# Side-chain substitutions in an antibody Fv against PTS sugar transporter subunit IIA

The target was PTS sugar transporter subunit IIA from a Gammaproteobacteria bacterium.

Target sequence (residues cited without a prefix): MAHNEFLHVVIRFETIFTPVTVRFVHNCQSRKSALQHSAQIIHQERKSIDSRKLLEKLTEREELACTVIDDTRVALPHCRLEECSTPIGALLRFKPDVPFGNAGAVTLAFTLVVPVETDDDHLQILKTIAMVCSDPSQLGELLEARSPTSLRDTFLSFARQIE

Starting Fv (heavy chain H: and light chain L:, each numbered sequentially): VH: EVQLVESGGGLVQPGGSLRLSCAASGFTSNRYSIHWVRQAPGKGLEWVAVVYPLFGIINYADSVKGRFTISADTSKNTAYLQMNSLRAEDTAVYYCSRIPITPSNSFDYWGQGTLVTVSS VL: DIQMTQSPSSLSASVGDRVTITCRASQDIGNYLAWYQQKPGKAPKLLIYSADNLESGVPSRFSGSRSGTDFTLTISSLQPEDFATYYCQQSIEYSTDVTFGQGTKVEIK

Here is the predicted structure of the unmutated complex.
């Protein structure tokens, strides 16, 4: 992809997926529980975001249309919140995979919360995650990470290559 | 094979409503943005609206904001354009088309179009 | 909003002529510009993407170029099947904005 620095904002993914918000989760049994884990972890990193309200918004969004990226076992749960001042997310890896409705089971969930007014940054963040996860080699390396730190570092490295 | 098929066009009075459908086959719509592009008789192409089914991101041309609603049903691999408060200037052939969400910004496949005529 | 100013609105040419069509963007759009060909009663067909990349199956007599915010579609030797209307289109990679130029009708002289 030709780089066009003056046409988009540089996304600092290290501020979105922090050491606190990247976790391995075992024996998560449902989509609701997966979204609840994400909401709790995001609240832990940013107290201004209420976990119950976040769970509600994530659930409403997911019920409208499933966020699983076809053929990847990755979900991109996301929503807008008024209480959100800058983008923040959670990256969870599940063992075993978690059912995400009729779209099948997922091993990774990238949960993203953005401010209500941020359209272009929202699209850029989500497209970058989808590009990494749609590359079979990059996705394979994400799935092979042995720790939350390694998972985070691997994703950040690939995201920087796309930008 | 990739196909996009529009339907739902017809004759409608000013102030009326129509719902257009864009049925996709040969690809999954959540890997693409789905667009409506219209062309009034003898005129150029005008972009109308976009939906990113995977991201739930939607936008509209200023000329249709507040009157048209784009949506997608990923279970049916179909996008919709609900057109309300129709005006004579909305008369056009309506095409649906797609742009890959990674990494292209061009319309690679187009439907055949469906005619909407808004007339007294 | 990004406006695309396409010129000329029409032109007459003979088979074998070199034809150039220009689009000017109202602001910098990088290389995020495409060119389309449309024949009467048909949907548009993609010719050029990312300013200068030829779409698969499009004859090599078509080419695109960019100088700043000015973009050019060139047909090096016009053929009978090239009489059509041509459109430019912008869509910046990380934006939902899409804009078409007004079109250029290429007619037989």
């Amino acid at each position: 992809m030709a780089h066009n620095e003056f046409l988009h904002v540089v996304i600092r993914f290290e501020t979105i997926f922090t050491p606190v918000t990247v976790r391995f989760v075992h024996n998560c049994q449902s989509r609701k529980s997966a979204l609840q884990h994400s909401a709790q972890i995001i609240h832990q990193e940013r107290k201004s975001i209420d976990s119950r309200k976040l769970l509600e918004k994530l659930t409403e969004r997911e019920e409208l249309a499933c966020t699983v990226i076809d053929d990847t076992r990755v979900a991109l749960p996301h929503c807008r919140l008024e209480e959100c001042s800058t983008p923040i997310g959670a990256l969870l890896r599940f063992k075993p995979d978690v059912p995400f409705g009729n779209a099948g089971a997922v091993t990774l969930a990238f949960t993203l919360v953005v401010p209500v007014e941020t359209d272009d940054d929202h699209l850029q963040i989500l497209k970058t995650i989808a590009m990494v996860c749609s590359d079979p080699s990059q996705l394979g390396e994400l799935l092979e990470a042995r720790s939350p730190t390694s998972l985070r570092d691997t994703f950040l490295s690939f995201a920087r290559q796309i930008e | 094979e990739v196909q996009l098929v529009e339907s739902g066009g017809g004759l409608v009075q000013p102030g009326g409503s129509l719902r257009l459908s864009c049925a996709a086959s040969g690809f999954t719509s959540n890997r693409y943005s789905i667009h409506w592009v219209r062309q009034a008789p003898g005129k150029g192409l005008e972009w109308v609206a976009v939906v990113y089914p995977l991201f739930g991101i939607i936008n509209y041309a200023d000329s249709v904001k507040g009157r048209f609603t784009i949506s997608a049903d990923t279970s049916k691999n179909t996008a919709y354009l609900q057109m309300n408060s129709l005006r004579a200037e909305d008369t056009a052939v309506y095409y649906c088309s797609r742009i890959p969400i990674t990494p292209s910004n061009s319309f690679d496949y187009w439907g055949q179009g469906t005619l909407v005529t808004v007339s007294s | 909003d990004i406006q695309m100013t396409q010129s000329p609105s029409s032109l007459s040419a003979s088979v074998g002529d070199r034809v150039t069509i220009t689009c000017r963007a109202s602001q910098d759009i990088g290389n995020y510009l495409a060119w389309y060909q449309q024949k009467p009663g048909k949907a548009p067909k993609l010719l050029i993407y990312s300013a200068d990349n030829l779409e698969s199956g499009v004859p090599s007599r078509f080419s695109g170029s960019r100088s700043g915010t000015d973009f050019t579609l060139t047909i090096s030797s016009l053929q009978p099947e090239d009489f059509a209307t041509y459109y430019c289109q912008q869509s910046i990679e990380y934006s939902t904005d899409v804009t078409f130029g007004q079109g250029t009708k290429v007619e037989i002289k």

All structures and outcomes here were computed, and none was tested experimentally.

1. The first design carried H:P100→A in CDR-H3, where the proline made no persistent contact with the target. Predicted binding was essentially unchanged, and the starting Fv remained the reference. Alanine made no lasting contact either. A salt bridge between L:E93 and K127 disappeared at no evident cost, an early suggestion that it contributed little.

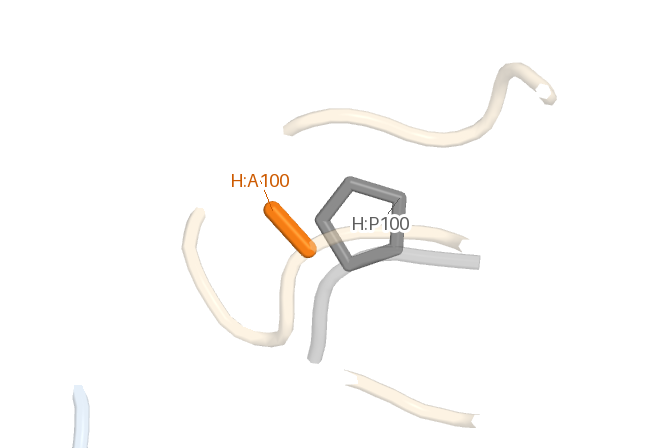
H:P100→A, with no target residue near enough to draw; close-ups show the old side chain in gray, the new one in orange and target residues in blue. Throughout, dashed lines are the polar contacts of just the one model drawn; the text goes by what most predictions agree on, which may be fewer bonds.

2. H:T102→L replaced a CDR-H3 threonine that only grazed K127 and M131. This design ranked far lower and was discarded. Leucine grazed the same residues, and the L:E93 salt bridge was lost again, as it had been harmlessly in design 1. The contacts did not explain the drop; the loop may have needed a small or β-branched residue here to hold its shape.

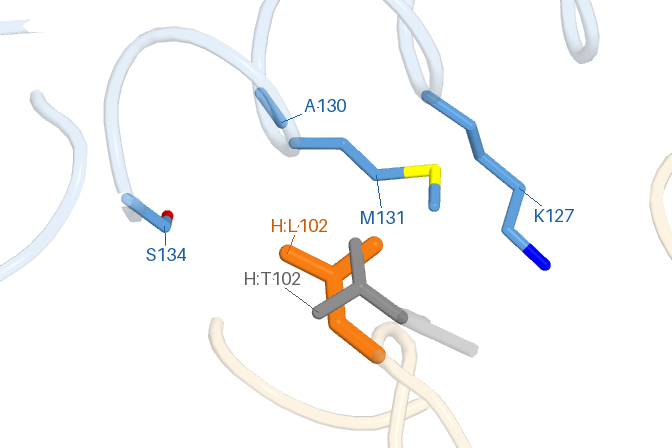
H:T102→L beside target residues K127, A130, M131 and S134.

3. In CDR-H2, H:I58→T changed a residue with no stable target contact. The substitution was predicted to be beneficial, and this design became the reference. Threonine also stayed clear of the target, so any effect was presumably indirect. H:N30 gained a hydrogen bond to the D70 backbone, and L:E93 traded its salt bridge for packing against M131, while H:I101 lost a backbone hydrogen bond to K127 and H:P103 its packing against M131.

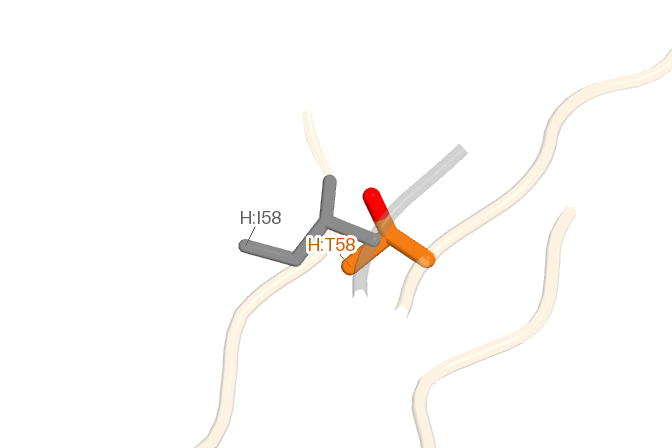
H:I58→T, with no target residue within drawing range.

4. H:I101→E put a charge in place of a CDR-H3 isoleucine that lightly touched K127, A130 and M131. Predicted binding was reduced, and the reference was kept. Glutamate brushed only M131 and formed no salt bridge with K127. Elsewhere, H:T28 and H:R31 lost contacts with D70 as H:N30 gained some. An unpaired carboxylate probably suited the nonpolar surface of A130 and M131 poorly.

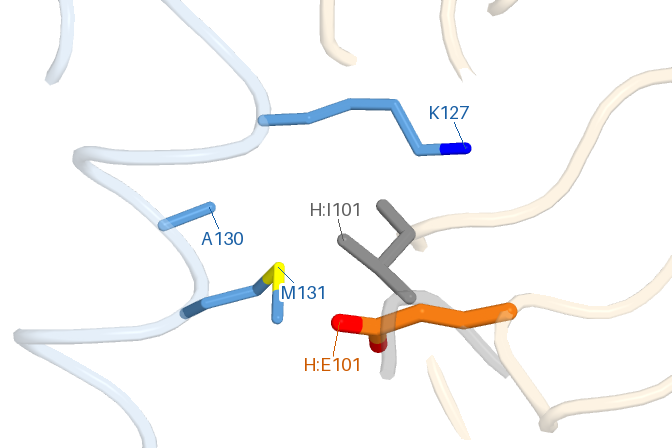
H:I101→E near target residues K127, A130 and M131.

5. H:L54→W enlarged a CDR-H2 leucine that rested against T67 and I69 and hydrogen-bonded through its backbone to R61. The design was predicted to bind much more weakly and was set aside. It could not be placed reliably on the target, so its contacts were unknown. The space beside this target loop may have fitted leucine too closely to admit an indole ring.

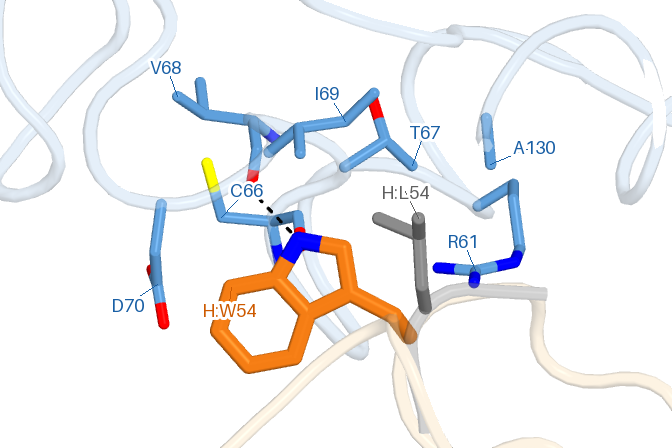
H:L54→W with target residues R61, A130 and the stretch from C66 to D70.

6. L:Y32→W + L:Y94→F altered two tyrosines, the first in CDR-L1 against F6 and the second in CDR-L3 against H8 and Q124. Together they improved predicted binding, and both entered the reference. L:W32 lay against L7, while L:F94 kept the tyrosine's partners and added K127. L:N31 also gained a hydrogen bond to the target's H3, and H:I101 packed against K127, although a few contacts with D70 and F6 were lost. Broader nonpolar contact was a plausible cause, but neither substitution could be credited separately.

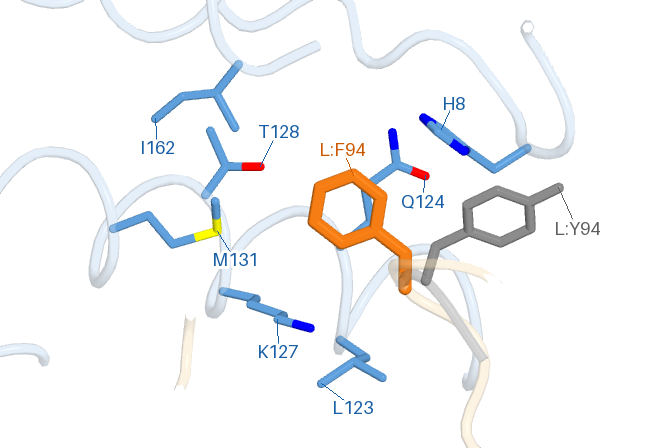
L:Y94→F among target residues including H8, Q124, K127 and M131.

7. L:F94→Q exchanged the ring that contacted H8, Q124 and K127 for a polar amide. The design ranked lower, so phenylalanine stayed. Glutamine still reached H8 and Q124 but no longer packed against K127, which also lost a hydrogen bond from H:N105. A flat ring probably covered the aliphatic stem of the lysine better than a flexible, polar side chain could.

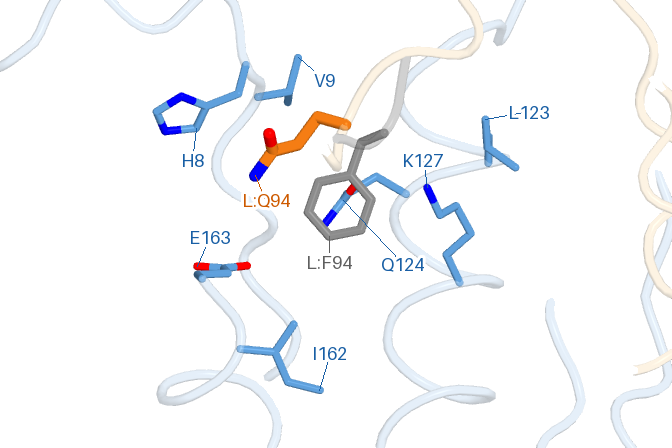
L:F94→Q with nearby target residues including H8, Q124 and K127.

8. H:I57→V + H:N105→R changed a CDR-H2 isoleucine lying against H122 and L123 and a CDR-H3 asparagine hydrogen-bonded to K127. The pair was predicted to be strongly deleterious and was not retained. The shorter valine reached only L123, and arginine found no lasting partner. New contacts elsewhere, including a salt bridge from H:R31 to D71, did not compensate. Lost packing, a positive charge near K127, or both could have been responsible.

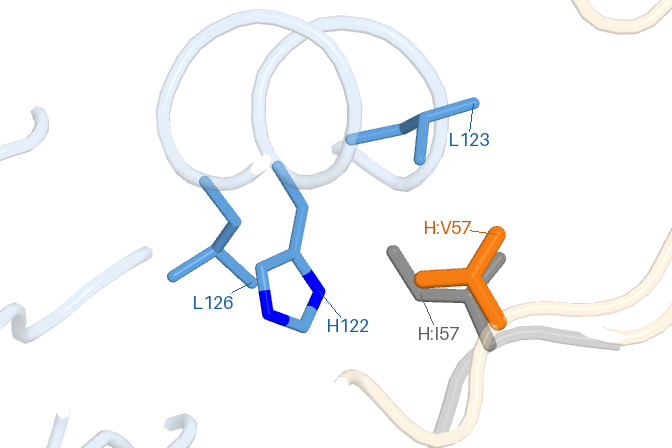
H:I57→V beside target residues H122, L123 and L126.

9. H:R31→D + H:F55→Y involved CDR-H1 and CDR-H2. The arginine had hydrogen-bonded to the D70 backbone. The phenylalanine had nestled among L76, L123, L126, K127 and A130, with its backbone hydrogen-bonded to H78. Predicted binding was sharply reduced, and the reference stood. No dependable model of the complex emerged. Aspartate might have been repelled by D70 and D71, or the tyrosine hydroxyl might have been unwelcome in a leucine-lined pocket; this design could not distinguish the two.

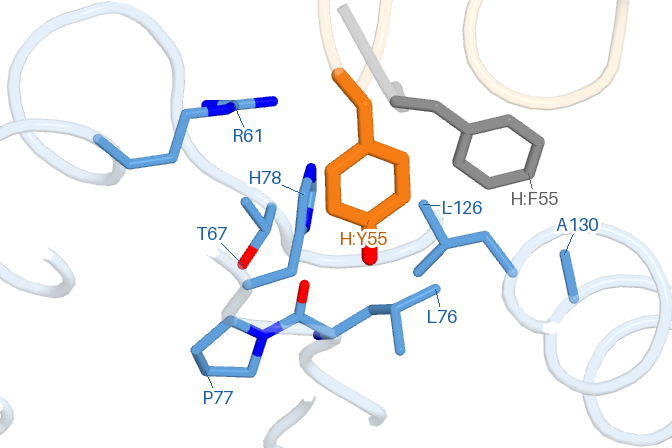
H:F55→Y, with the variant overlaid on the reference pose, among target residues including L76, H78, L126 and A130.

10. H:F55→W changed only the phenylalanine in the pocket formed by L76, L123, L126, K127 and A130. This design ranked far below the reference and was dropped. Its position on the target was again uncertain. Because tryptophan is also aromatic and largely nonpolar, the likeliest inference was that the pocket had little room beyond a phenyl ring, which would fit design 9 as well.

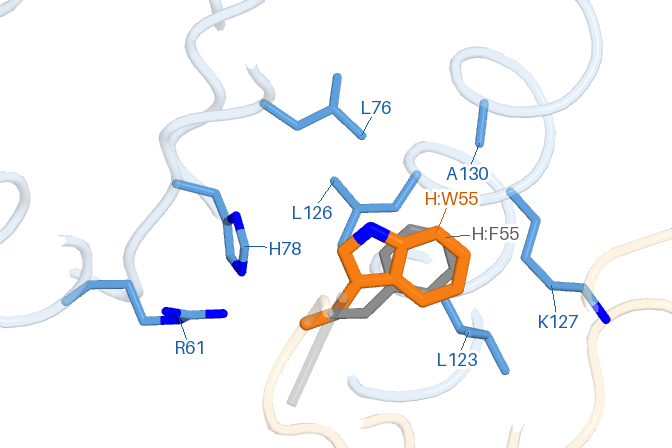
H:F55→W with target residues R61, L76, H78, L123, L126, K127 and A130.

11. H:Y52→V + H:N105→H replaced a CDR-H2 tyrosine that leaned on L123 and the asparagine bonded to K127. The design was predicted to bind far more weakly, leaving the reference in place. Neither new residue held a contact with the target. The Fv shifted, gaining heavy-chain contacts at D70 and losing light-chain contacts with H3 and L7. Losing both holds on the helix bearing L123 and K127 may have let it slip, though their separate contributions were unresolved.

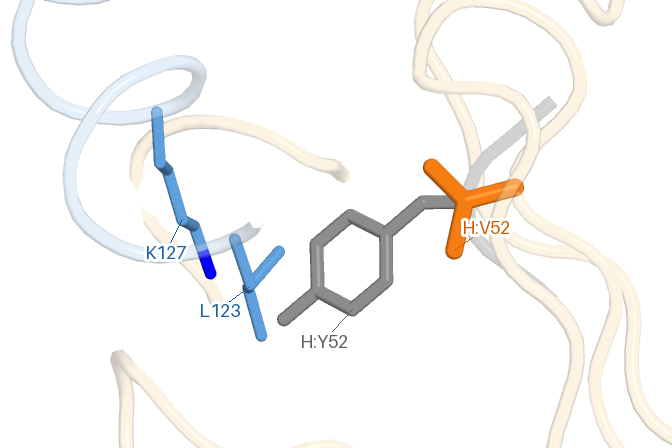
H:Y52→V near target residues L123 and K127.

12. H:Y52→I + H:L54→R altered the tyrosine against L123 along with the leucine against T67 and I69. A large fall in predicted binding followed, and neither substitution was kept. The binding orientation was too uncertain to assign contacts. Isoleucine may have lacked the reach of tyrosine, while arginine, like tryptophan in design 5, may have been too large for position 54 and also brought a charge close to R61. Either could have sufficed.

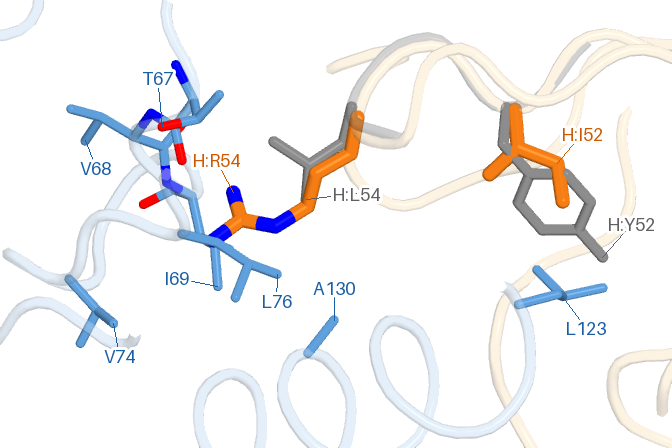
H:Y52→I + H:L54→R, with the variant overlaid on the reference pose, near target residues including T67, I69, L76 and L123.

13. L:E93→L replaced a CDR-L3 glutamate that by then made only glancing contact with H8, K127 and M131. The design was predicted to bind more tightly and became the reference. Leucine packed against M131, and its backbone hydrogen-bonded to K127. H:Y52 also gained a hydrogen bond to K127, and H:N30 and H:R31 added contacts with D70, while L:N31 lost its bond to H3. A nonpolar side chain probably suited the methionine better than a carboxylate that had no firm partner.

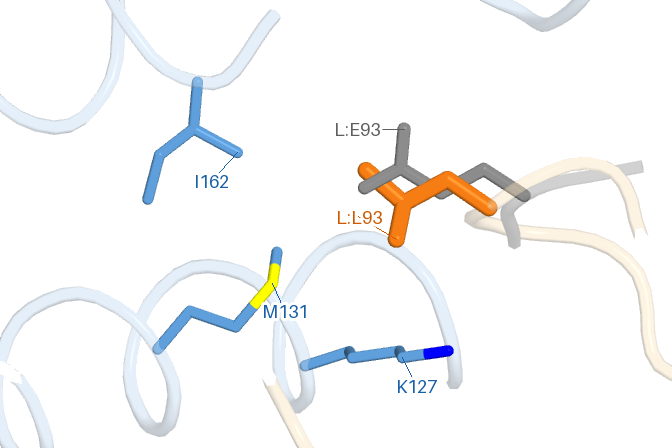
L:E93→L beside target residues K127, M131 and I162.

14. H:I57→Y + L:F94→M changed the isoleucine against H122 and L123 and the phenylalanine that now contacted H8, Q124, K127 and M131. The combination was predicted to be deleterious and was not adopted. Tyrosine hydrogen-bonded to D120 and kept L123 but lost H122. Methionine held only Q124, through packing and a backbone hydrogen bond. H:F55 also lost its contacts with H78 and A130. The new hydrogen bonds apparently did not repay these losses, though neither substitution was tested alone.

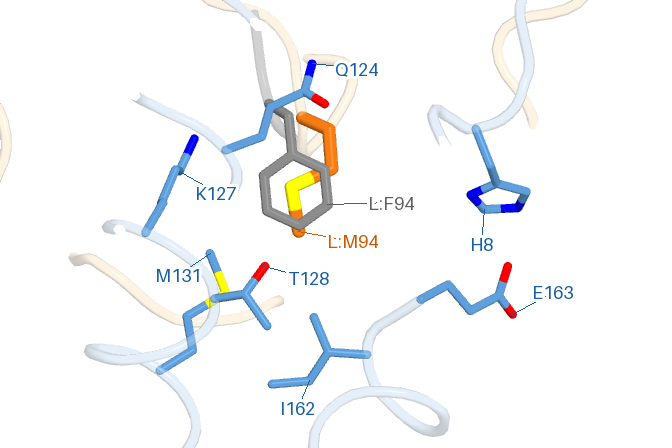
L:F94→M among target residues including H8, Q124, K127 and M131.

Design 13 was the best overall, carrying H:I58→T + L:Y32→W + L:E93→L + L:Y94→F. It ranked far higher than the starting Fv, and its interface was predicted with confidence.

Final Fv: VH: EVQLVESGGGLVQPGGSLRLSCAASGFTSNRYSIHWVRQAPGKGLEWVAVVYPLFGITNYADSVKGRFTISADTSKNTAYLQMNSLRAEDTAVYYCSRIPITPSNSFDYWGQGTLVTVSS VL: DIQMTQSPSSLSASVGDRVTITCRASQDIGNWLAWYQQKPGKAPKLLIYSADNLESGVPSRFSGSRSGTDFTLTISSLQPEDFATYYCQQSILFSTDVTFGQGTKVEIK

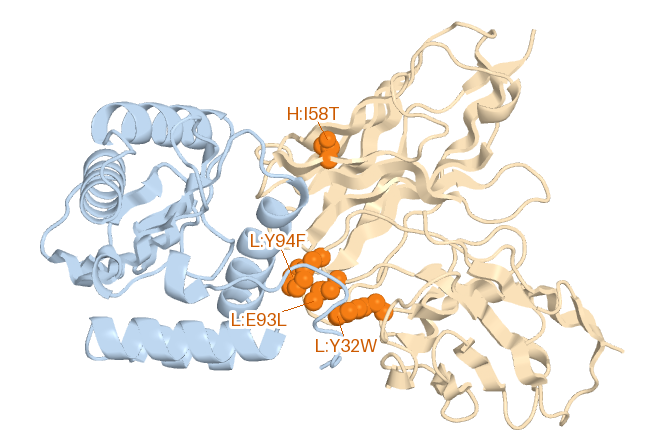
The whole final complex, with the target in pale blue, the Fv in pale orange and side chains that differ from the start as orange spheres.

The predictions favored a binder built around the target helix running from H122 to S134. CDR-H2 supplied closely fitted nonpolar residues: phenylalanine at H:55 in the pocket by L123, L126 and A130, and leucine at H:54 against T67. Tyrosine at H:52, isoleucine at H:57 and asparagine at H:105 also appeared worth keeping, although they were changed only in pairs.

Around K127 and M131, the predictions preferred nonpolar packing and neutral hydrogen bonds to acidic side chains, with isoleucine at H:101, leucine at L:93 and phenylalanine at L:94. At the margins, H:T28, H:N30 and H:R31 offered hydrogen bonds to D70, and L:W32 covered N4, L7 and H8. Threonine was favored at H:58 and H:102 despite little or no direct contact. The changes to avoid, on this computed evidence, were extra bulk at H:54, H:55 or H:102, glutamate beside M131, and loss of the aromatic ring at L:94.